# Nanobody design against a Geomicrobium DUF1871 protein

The target is a DUF1871 domain-containing protein from an unclassified Geomicrobium.

Target sequence: MTQTIEIAVKKIIDEWDPQLLLLGGAPLDEYDVEIKQIIVQLEKTSDANHLANRIKQIFDESFSDDHDWNACVRVAHIIWQERSSNH

Starting nanobody (the binder, numbered sequentially rather than by an antibody scheme): QVQLVESGGGLVQAGGSLRLSCAASGITDDITSMGWYRQAPGKERELVAGISIFLDEPYYADSVKGRFTISRDNAKNTVYLQMNSLKPEDTAVYYCAALRQSGDPYTYWGQGTQVTVSS

This is the structural model for those sequences.
């Protein structure tokens, strides 16, 4: 995975802001641990829905919460589209 | 850079309703989320509700779920908080917040509007 995909994933996840932590003033690297995990999973998945499941697992474990499945699907498809546009 | 103007606060009896509004002006085309925080005297500021403008997805604190609804105007940088079934413990100053990641600072706050719920 290139630095371009890492930048794209960070932009998408930070704009999602699923715990509203950035809105509340958290540092801009708040989600960077989860972003790194997503990039690892992106290389191990074969479709956007499998990526969505991994995104949900990553965030549910990190924040001990139940993240909305439809939001995870939308985020995963946007990420998948970024990967595919220059693949 | 971004100015936030809250309105709609006031005094209401327990069980009543209020609707708060927050209008954003200035450099607003890259706001990615907006929301409401509240602070009661002697307590820390706490999240009440927020919305990801990017995904149009709301989030609620457990204490307000089912009673409060956050929404926004599709054509405007305005968010609303409909507060139903108000309780005395909802008494606080309510602050609007907006996130603009390319801003400095990243988070913008309004001046706050007082909500007082009498028993």
């Amino acid at each position: 995975m290139t630095q371009t995909i890492e930048i794209a994933v960070k932009k998408i996840i930070d704009e999602w802001d699923p715990q509203l932590l950035l809105l509340g003033g958290a540092p801009l690297d708040e989600y960077d641990v989860e972003i790194k995990q997503i990039i690892v999973q992106l290389e191990k998945t074969s479709d956007a829905n499998h990526l969505a499941n991994r995104i949900k697992q990553i965030f549910d474990e990190s924040f001990s919460d139940d993240h909305d499945w439809n939001a995870c699907v939308r985020v995963a498809h946007i990420i998948w589209q970024e990967r595919s546009s220059n693949h | 850079q971004v100015q936030l103007v809250e309105s709609g606060g006031g005094l209401v009896q327990a069980g009543g309703s209020l609707r708060l509004s927050c209008a954003a002006s200035g450099i607003t085309d890259d706001i990615t989320s907006m929301g409401w925080y509240r602070q009661a005297p002697g307590k820390e500021r706490e999240l009440v509700a927020g919305i990801s403008i990017f995904l149009d997805e709301p989030y609620y604190a457990d204490s307000v779920k089912g009673r409060f609804t956050i929404s926004r105007d599709n054509a405007k940088n305005t968010v609303y908080l409909q507060m139903n079934s108000l309780k005395p413990e909802d008494t606080a100053v309510y602050y609007c917040a907006a996130l603009r990641q390319s801003g400095d600072p990243y988070t913008y706050w309004g001046q706050g509007t007082q909500v007082t719920v009498s028993s």

All structures and outcomes here are computed predictions, with nothing measured in the lab.

## Trial 1: Thr32→Arg/Ser33→Tyr

Changing these CDR1 residues to Arg and Tyr has a large negative predicted effect. In the starting binder, Thr32 rests against target Glu15, while Ser33 only grazes target Asp17, Leu20 and Leu23. The variant has no reliable pose, so its contacts are unknown. Arg might seem a natural partner for Glu15, but both replacements add considerable bulk close to the target, and crowding is a plausible explanation. The starting design remains the current lead.

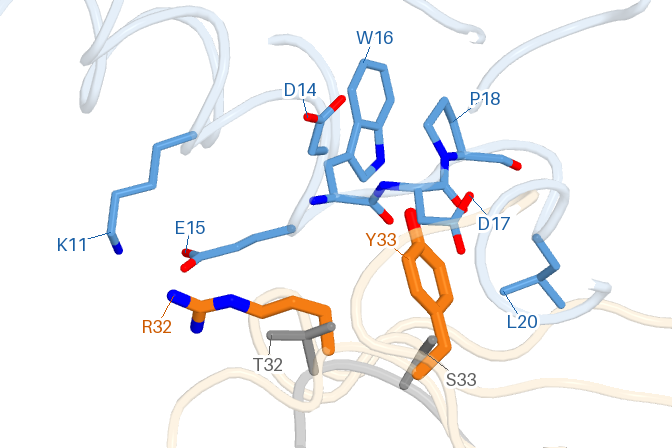
Thr32→Arg/Ser33→Tyr laid onto the earlier pose near target Glu15, Asp17 and Leu20, with old side chains gray, new ones orange and target residues blue. Throughout, dashed lines are the polar contacts of just the one model drawn; the text follows the consensus of the predictions, so the two can differ.

## Trial 2: Pro105→Ala

With Ala replacing Pro105 in CDR3, predicted affinity is much higher. The proline makes no consistent contact, whereas Ala105 packs against target Leu28, taking over from binder Tyr106. Elsewhere, binder Leu55, Tyr59 and Thr107 gain packing with target Val75, Gln19 and Leu23, respectively, and framework Tyr37 loses its hydrogen bond to the target Leu20 backbone.

Proline restricts the backbone, so removing it probably lets the loop settle with a methyl group against the greasy Leu28. This variant becomes the current lead.

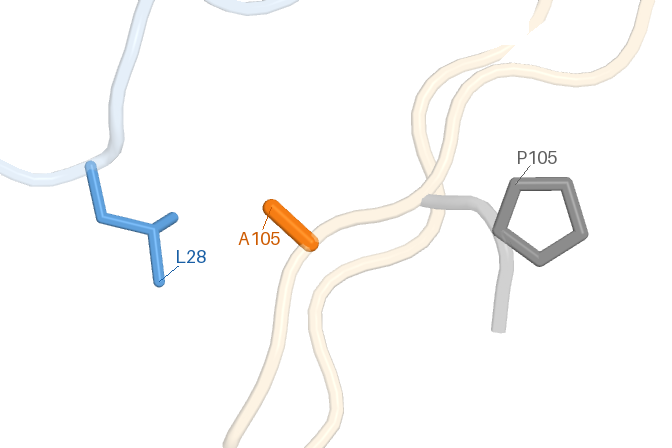
Pro105→Ala beside target Leu28, with the old binder laid onto the new pose.

## Trial 3: Phe54→Leu/Leu55→Val

Placing Leu54 and Val55 in CDR2 gives a positive predicted effect. Leu54 keeps the phenylalanine's contacts with target Glu15, Trp16 and Ile78 but no longer reaches Ile12. Val55 still sits against target Trp16, Ala71 and Arg74, giving up Val75 and a backbone hydrogen bond to Arg74. Binder Ser52 now packs on Trp16, while binder Tyr59 loses target Gln19 and binder Thr107 loses its hydrogen bond to the target Leu22 backbone.

A longer contact list is evidently not always better. Smaller hydrophobic side chains may seat the loop more comfortably around Trp16, though the individual contributions are unknown. Both changes are carried forward.

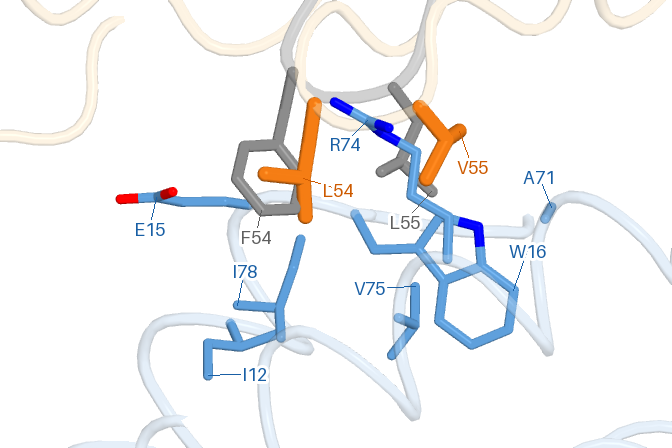
Phe54→Leu/Leu55→Val among target Ile12, Glu15, Trp16, Ala71, Arg74, Val75 and Ile78.

## Trial 4: Ser33→Ala/Gln101→Leu

Predicted affinity is higher with Ala33 in CDR1 and Leu101 in CDR3. Like the serine before it, Ala33 only brushes target Asp17, Leu20 and Leu23. Gln101 packs on target Asp14 and hydrogen-bonds to its backbone; Leu101 gives up that bond but lies against both Asp14 and Glu15.

Acidic residues have nonpolar carbons behind their charged tips, which a leucine can cover. That may explain the gain, although removing the Ser33 hydroxyl near the target's leucines could also help. The pair joins the current lead.

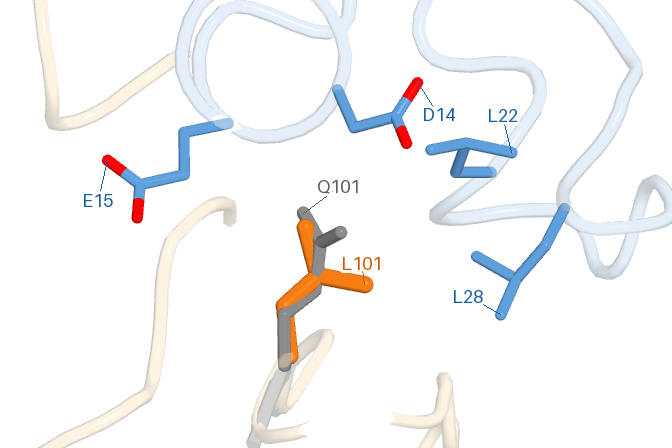
Gln101→Leu with target Asp14, Glu15, Leu22 and Leu28.

## Trial 5: Ala33→Met/Leu101→Phe

Moving to Met at CDR1 position 33 and Phe at CDR3 position 101 is strongly negative in the prediction. In the current lead, Ala33 skims target Asp17, Leu20 and Leu23, and Leu101 covers Asp14 and Glu15. The variant cannot be placed confidently on the target.

Both replacements are hydrophobic, so size or shape is the likelier problem. Met, like Tyr earlier, may overfill the space at 33, or the rigid ring at 101 may fit poorly. Neither is kept.

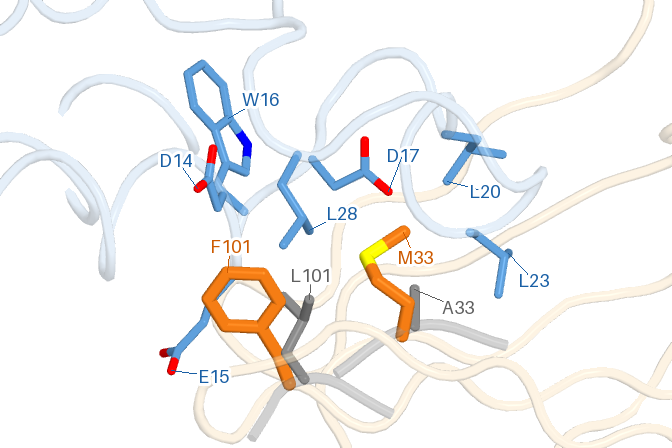
Ala33→Met/Leu101→Phe near target Asp14, Glu15, Asp17, Leu20 and Leu23.

## Trial 6: Asp30→Ser

Swapping CDR1 Asp30 for Ser leaves predicted affinity about the same. Neither residue makes lasting contact with the target. Removing a negative charge could help against an acidic surface, but this position seems too far away to matter. The current lead keeps Asp30.

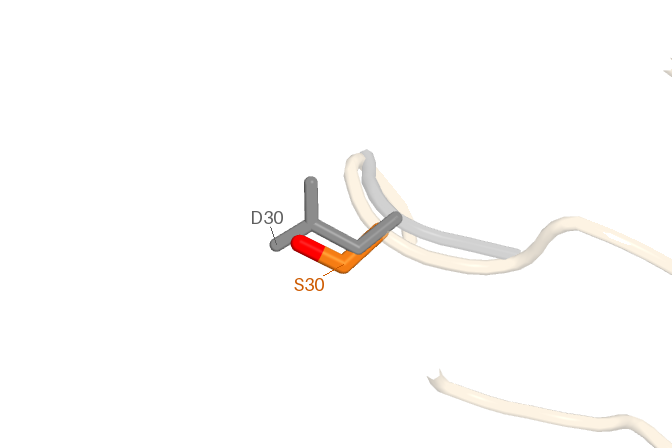
Asp30→Ser, with no target residue close enough to be drawn.

## Trial 7: Ser52→Asp/Tyr106→Thr

The predicted effect of Asp52 in CDR2 together with Thr106 in CDR3 is negative. Ser52 packs on target Trp16 and hydrogen-bonds to its backbone, while Asp52 retains only the packing. Binder Val55 also loses Trp16, although binder Leu54 picks up target Ile12. Neither Tyr nor Thr at 106 has a steady target contact.

A carboxylate cannot donate a hydrogen bond as a hydroxyl does, and it may be unwelcome near target Glu15 and Asp17. Position 52 is therefore the more obvious suspect, but Tyr106 could be supporting its own loop. The current lead stands.

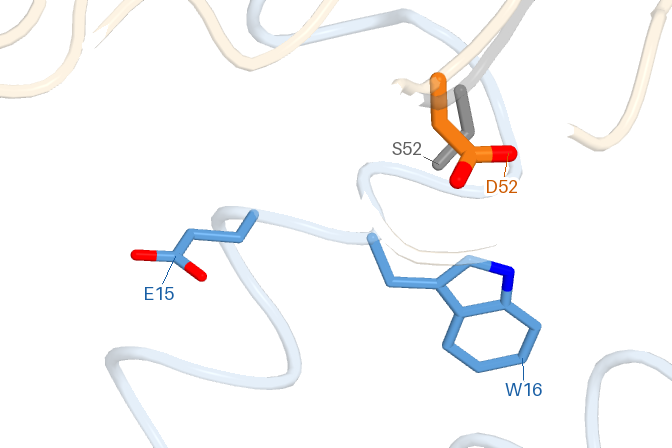
Ser52→Asp beside target Glu15 and Trp16.

## Trial 8: Gly35→His/Ile51→Asn

Predicted affinity is much lower with His35 in CDR1 and Asn51 in CDR2. Gly35 lies just within reach of target Leu23, and Ile51 of Leu20, but the variant yields no dependable pose to compare. His may intrude on space that Leu23 needs. Position 51 usually faces a nanobody's core, where a polar Asn could unsettle CDR2. Both changes are dropped.

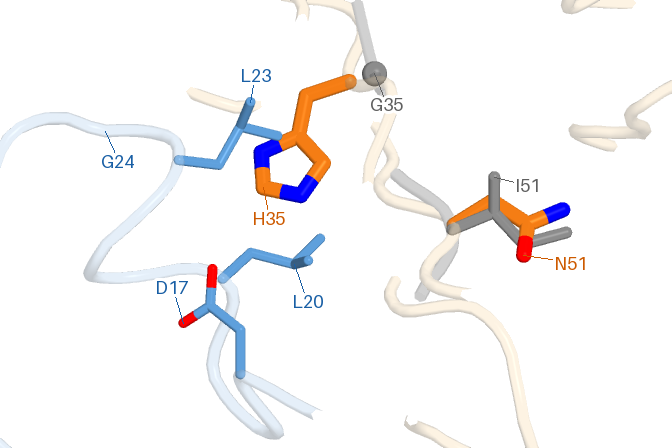
Gly35→His/Ile51→Asn laid onto the earlier pose near target Asp17, Leu20, Leu23 and Gly24.

## Trial 9: Thr32→Asn/Met34→Ile

This CDR1 pair, Asn32 and Ile34, is essentially neutral in the prediction. Asn32 touches target Glu15 more lightly than Thr does, and Ile34, like Met, hardly meets target Leu23. Binder Ala33 gains packing on Leu23, and binder Glu57 loses its packing on target Asp68. Binder Tyr37 shifts its hydrogen bond from the backbone of target Gly24 to that of Leu20, while packing on Gly24.

These small rearrangements appear to balance, suggesting that close packing from position 32 is dispensable. The current lead is unchanged.

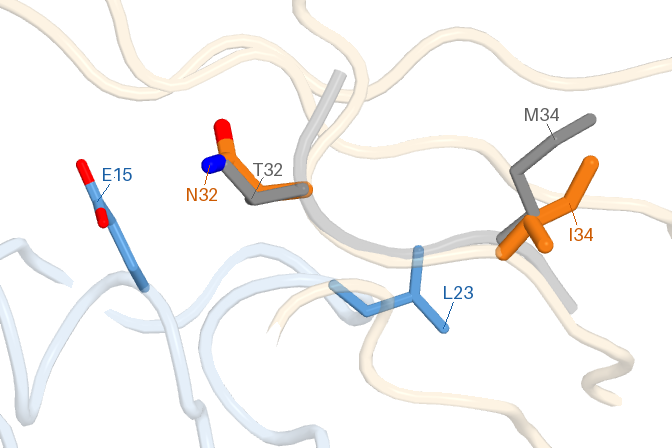
Thr32→Asn/Met34→Ile with target Glu15 and Leu23.

## Trial 10: Leu54→Phe/Tyr59→Phe

Putting Phe at both CDR2 positions, 54 and 59, lowers predicted affinity. Phe54 reaches target Ile12 in addition to Glu15, Trp16 and Ile78. Phe59 keeps the tyrosine's contact with target Leu20 and adds Gln19, and binder Ala33 gains target Leu23. However, binder Ser52 stops packing on target Trp16, and binder Val55 loses target Arg74.

As in trial 3, Phe54 goes with looser Ser52 packing, so the ring may hold its neighbours off the surface. Losing the Tyr59 hydroxyl could also contribute. Leu54 and Tyr59 stay.

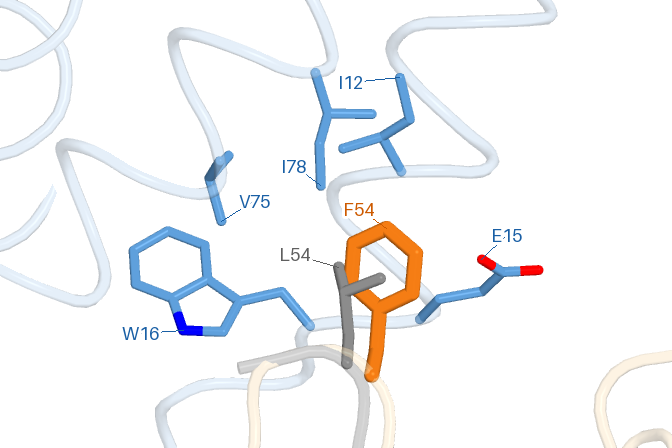
Leu54→Phe among target Ile12, Glu15, Trp16, Val75 and Ile78.

## Trial 11: Ile51→Met/Asp104→Tyr

Met51 in CDR2 and Tyr104 in CDR3 make little difference to predicted affinity. Before and after, position 51 has only marginal contact with target Leu20, and position 104 with target Leu28. Binder Ser52 gains a hydrogen bond to the target Glu15 backbone, while binder Leu54 trades Glu15 for Ile12. The new aromatic ring apparently finds nothing useful to cover, and the current lead is retained.

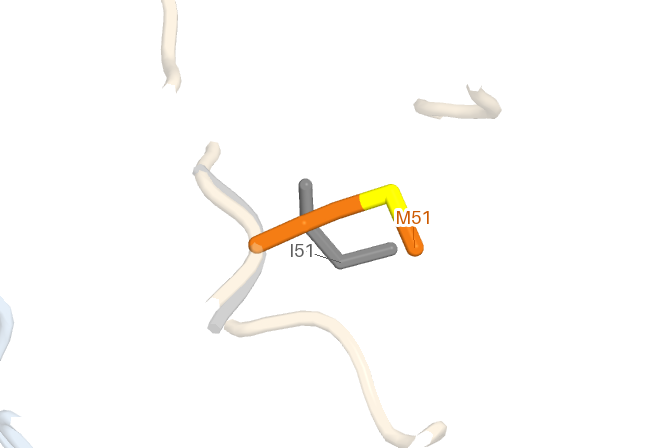
Ile51→Met, with no target residue near enough to be shown.

## Trial 12: Ser52→Glu/Ala98→Leu

Combining Glu52 in CDR2 with Leu98 in CDR3 has a strongly negative predicted effect. Glu52 spreads across target Trp16, Asp17 and Leu20 but lacks the serine's hydrogen bond to the Trp16 backbone. Leu98, like Ala, scarcely touches target Leu23, while binder Ala33 gains packing there.

As with Asp52, an acid replaces a hydrogen-bond donor, this time directly against the negative Asp17. That is a plausible cost, though Leu98 may also strain the base of CDR3. Neither change goes forward.

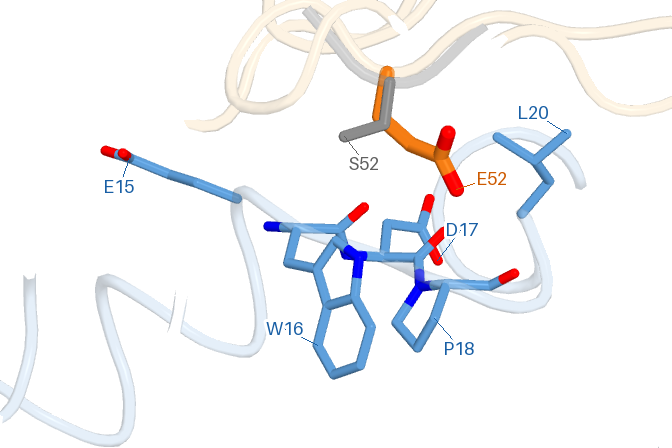
Ser52→Glu near target Glu15, Trp16, Asp17, Pro18 and Leu20.

## Trial 13: Gly50→Arg/Ala98→Leu

With Arg50 in CDR2 and Leu98 in CDR3, predicted affinity falls sharply. Gly50 and Ala98 sit at the fringes of target Leu20 and Leu23, respectively, and the variant has no trustworthy pose. The glycine probably leaves room for Leu20 that a long, charged Arg would fill. Leu98 also appears in trial 12, however, and could account for much of both losses. The current lead stays as it is.

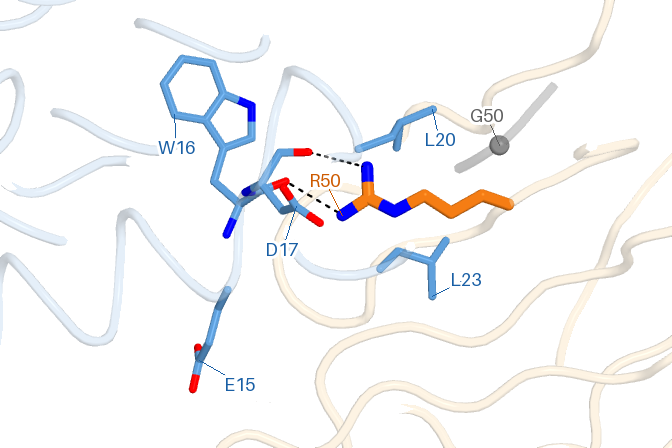
Gly50→Arg near target Glu15, Trp16, Asp17, Leu20 and Leu23.

## Trial 14: Leu99→Trp/Leu101→Phe

Introducing Trp99 and Phe101 into CDR3 gives much lower predicted affinity. In the current lead, Leu99 nestles against target Leu22 and Leu23, and Leu101 against Asp14 and Glu15. No convincing arrangement of the complex emerges with the aromatic pair.

The rings may be too bulky for surfaces that leucine already fits. Phe101 is shared with trial 5, which casts suspicion on it without isolating it. Both leucines are kept.

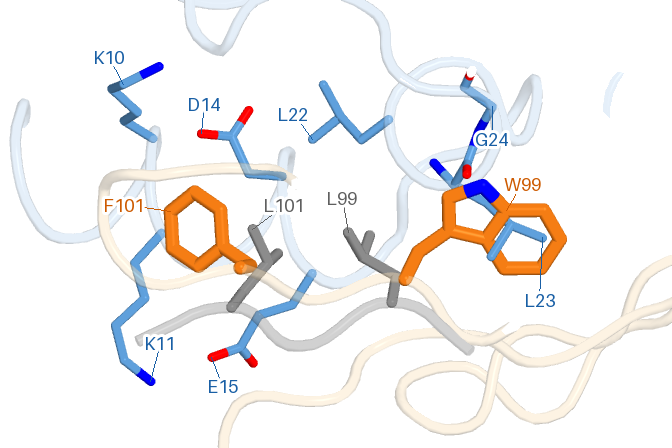
Leu99→Trp/Leu101→Phe laid onto the earlier pose near target Asp14, Glu15, Leu22 and Leu23.

## Trial 15: Leu101→Gln/Ala105→Pro

Returning CDR3 to its starting Gln101 and Pro105 has a large negative predicted effect. Gln101 still packs on target Asp14 and Glu15, but Pro105 loses the alanine's contact with target Leu28. Binder Tyr37 and Ser52 gain hydrogen bonds to the backbones of target Leu20 and Glu15, respectively, and Tyr37 packs on target Gly24, yet these do not compensate.

Because trial 2 tests position 105 alone, the proline is the likely main cause, with Gln101 possibly adding to it. The current lead holds.

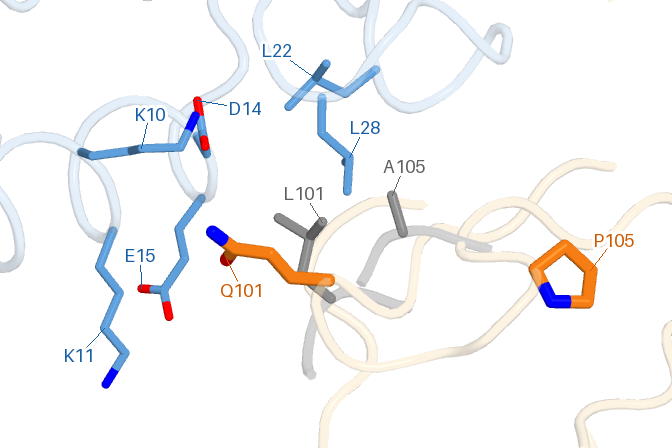
Leu101→Gln/Ala105→Pro with target Asp14, Glu15, Leu22 and Leu28.

## Trial 16: Ile51→Val/Glu57→Tyr

Predicted affinity is roughly unchanged with Val51 and Tyr57 in CDR2. Val51, like Ile, makes only slight contact with target Leu20. Glu57 hydrogen-bonds to target Trp16 but also rests against the similarly charged Asp68. Tyr57 keeps the Asp68 packing and loses both the charge conflict and the hydrogen bond, which may cancel out. Binder Ala33 and Tyr37 add packing on target Leu23 and Gly24, respectively, without evident benefit. The pair is not adopted.

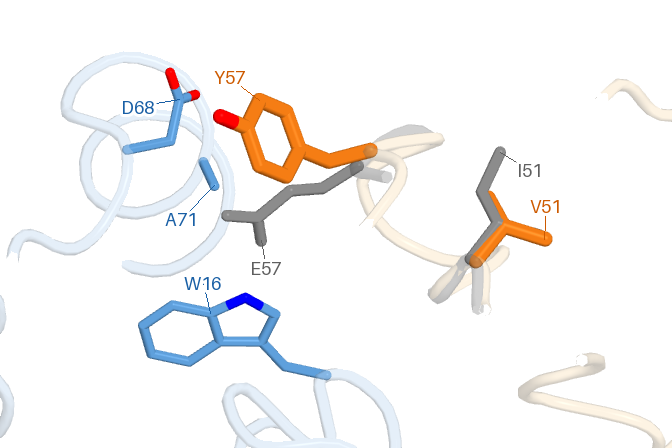
Ile51→Val/Glu57→Tyr with target Trp16, Asp68 and Ala71.

## The overall best design

The best design is the one from trial 4, carrying Ser33→Ala/Phe54→Leu/Leu55→Val/Gln101→Leu/Pro105→Ala. Its modelled interface is confident, and its predicted affinity is much higher than that of the starting nanobody.

Final sequence: QVQLVESGGGLVQAGGSLRLSCAASGITDDITAMGWYRQAPGKERELVAGISILVDEPYYADSVKGRFTISRDNAKNTVYLQMNSLKPEDTAVYYCAALRLSGDAYTYWGQGTQVTVSS

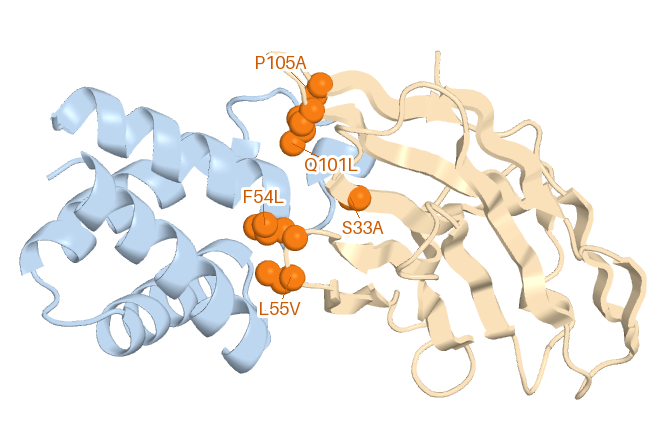
The whole final complex, with the target pale blue, the binder pale orange and side chains that differ from the start as orange spheres.

## What this target wants from a binder

The predictions favor compact hydrophobic side chains against the target's leucine-rich stretch. Binder Leu47 and Tyr59 cover target Leu20, while binder Tyr37, Ala97, Leu99 and Thr107 gather around target Leu23, with Leu99 also reaching Leu22. The hydroxyl-bearing Tyr37 and Thr107 hydrogen-bond to the backbones of target Gly24 and Leu23. Binder Ala105 against target Leu28 has the clearest support, being the only gain traced to a single change.

Around target Trp16, the predictions favor medium-sized aliphatic residues at binder positions 54 and 55, with a small hydrogen-bond donor such as Ser at 52. Binder Leu101 appears to suit target Asp14 and Glu15. Binder positions 30, 32, 34, 57 and 104 tolerate some variation without gain, as does 51 when it stays hydrophobic.

The predictions argue against Pro at binder position 105. With less certainty, since these changes come in pairs, they also disfavor acids at 52, aromatics at 54, 99 and 101, and bulk at 33, 35, 50 and 98, where small residues seem to leave the target room to come close.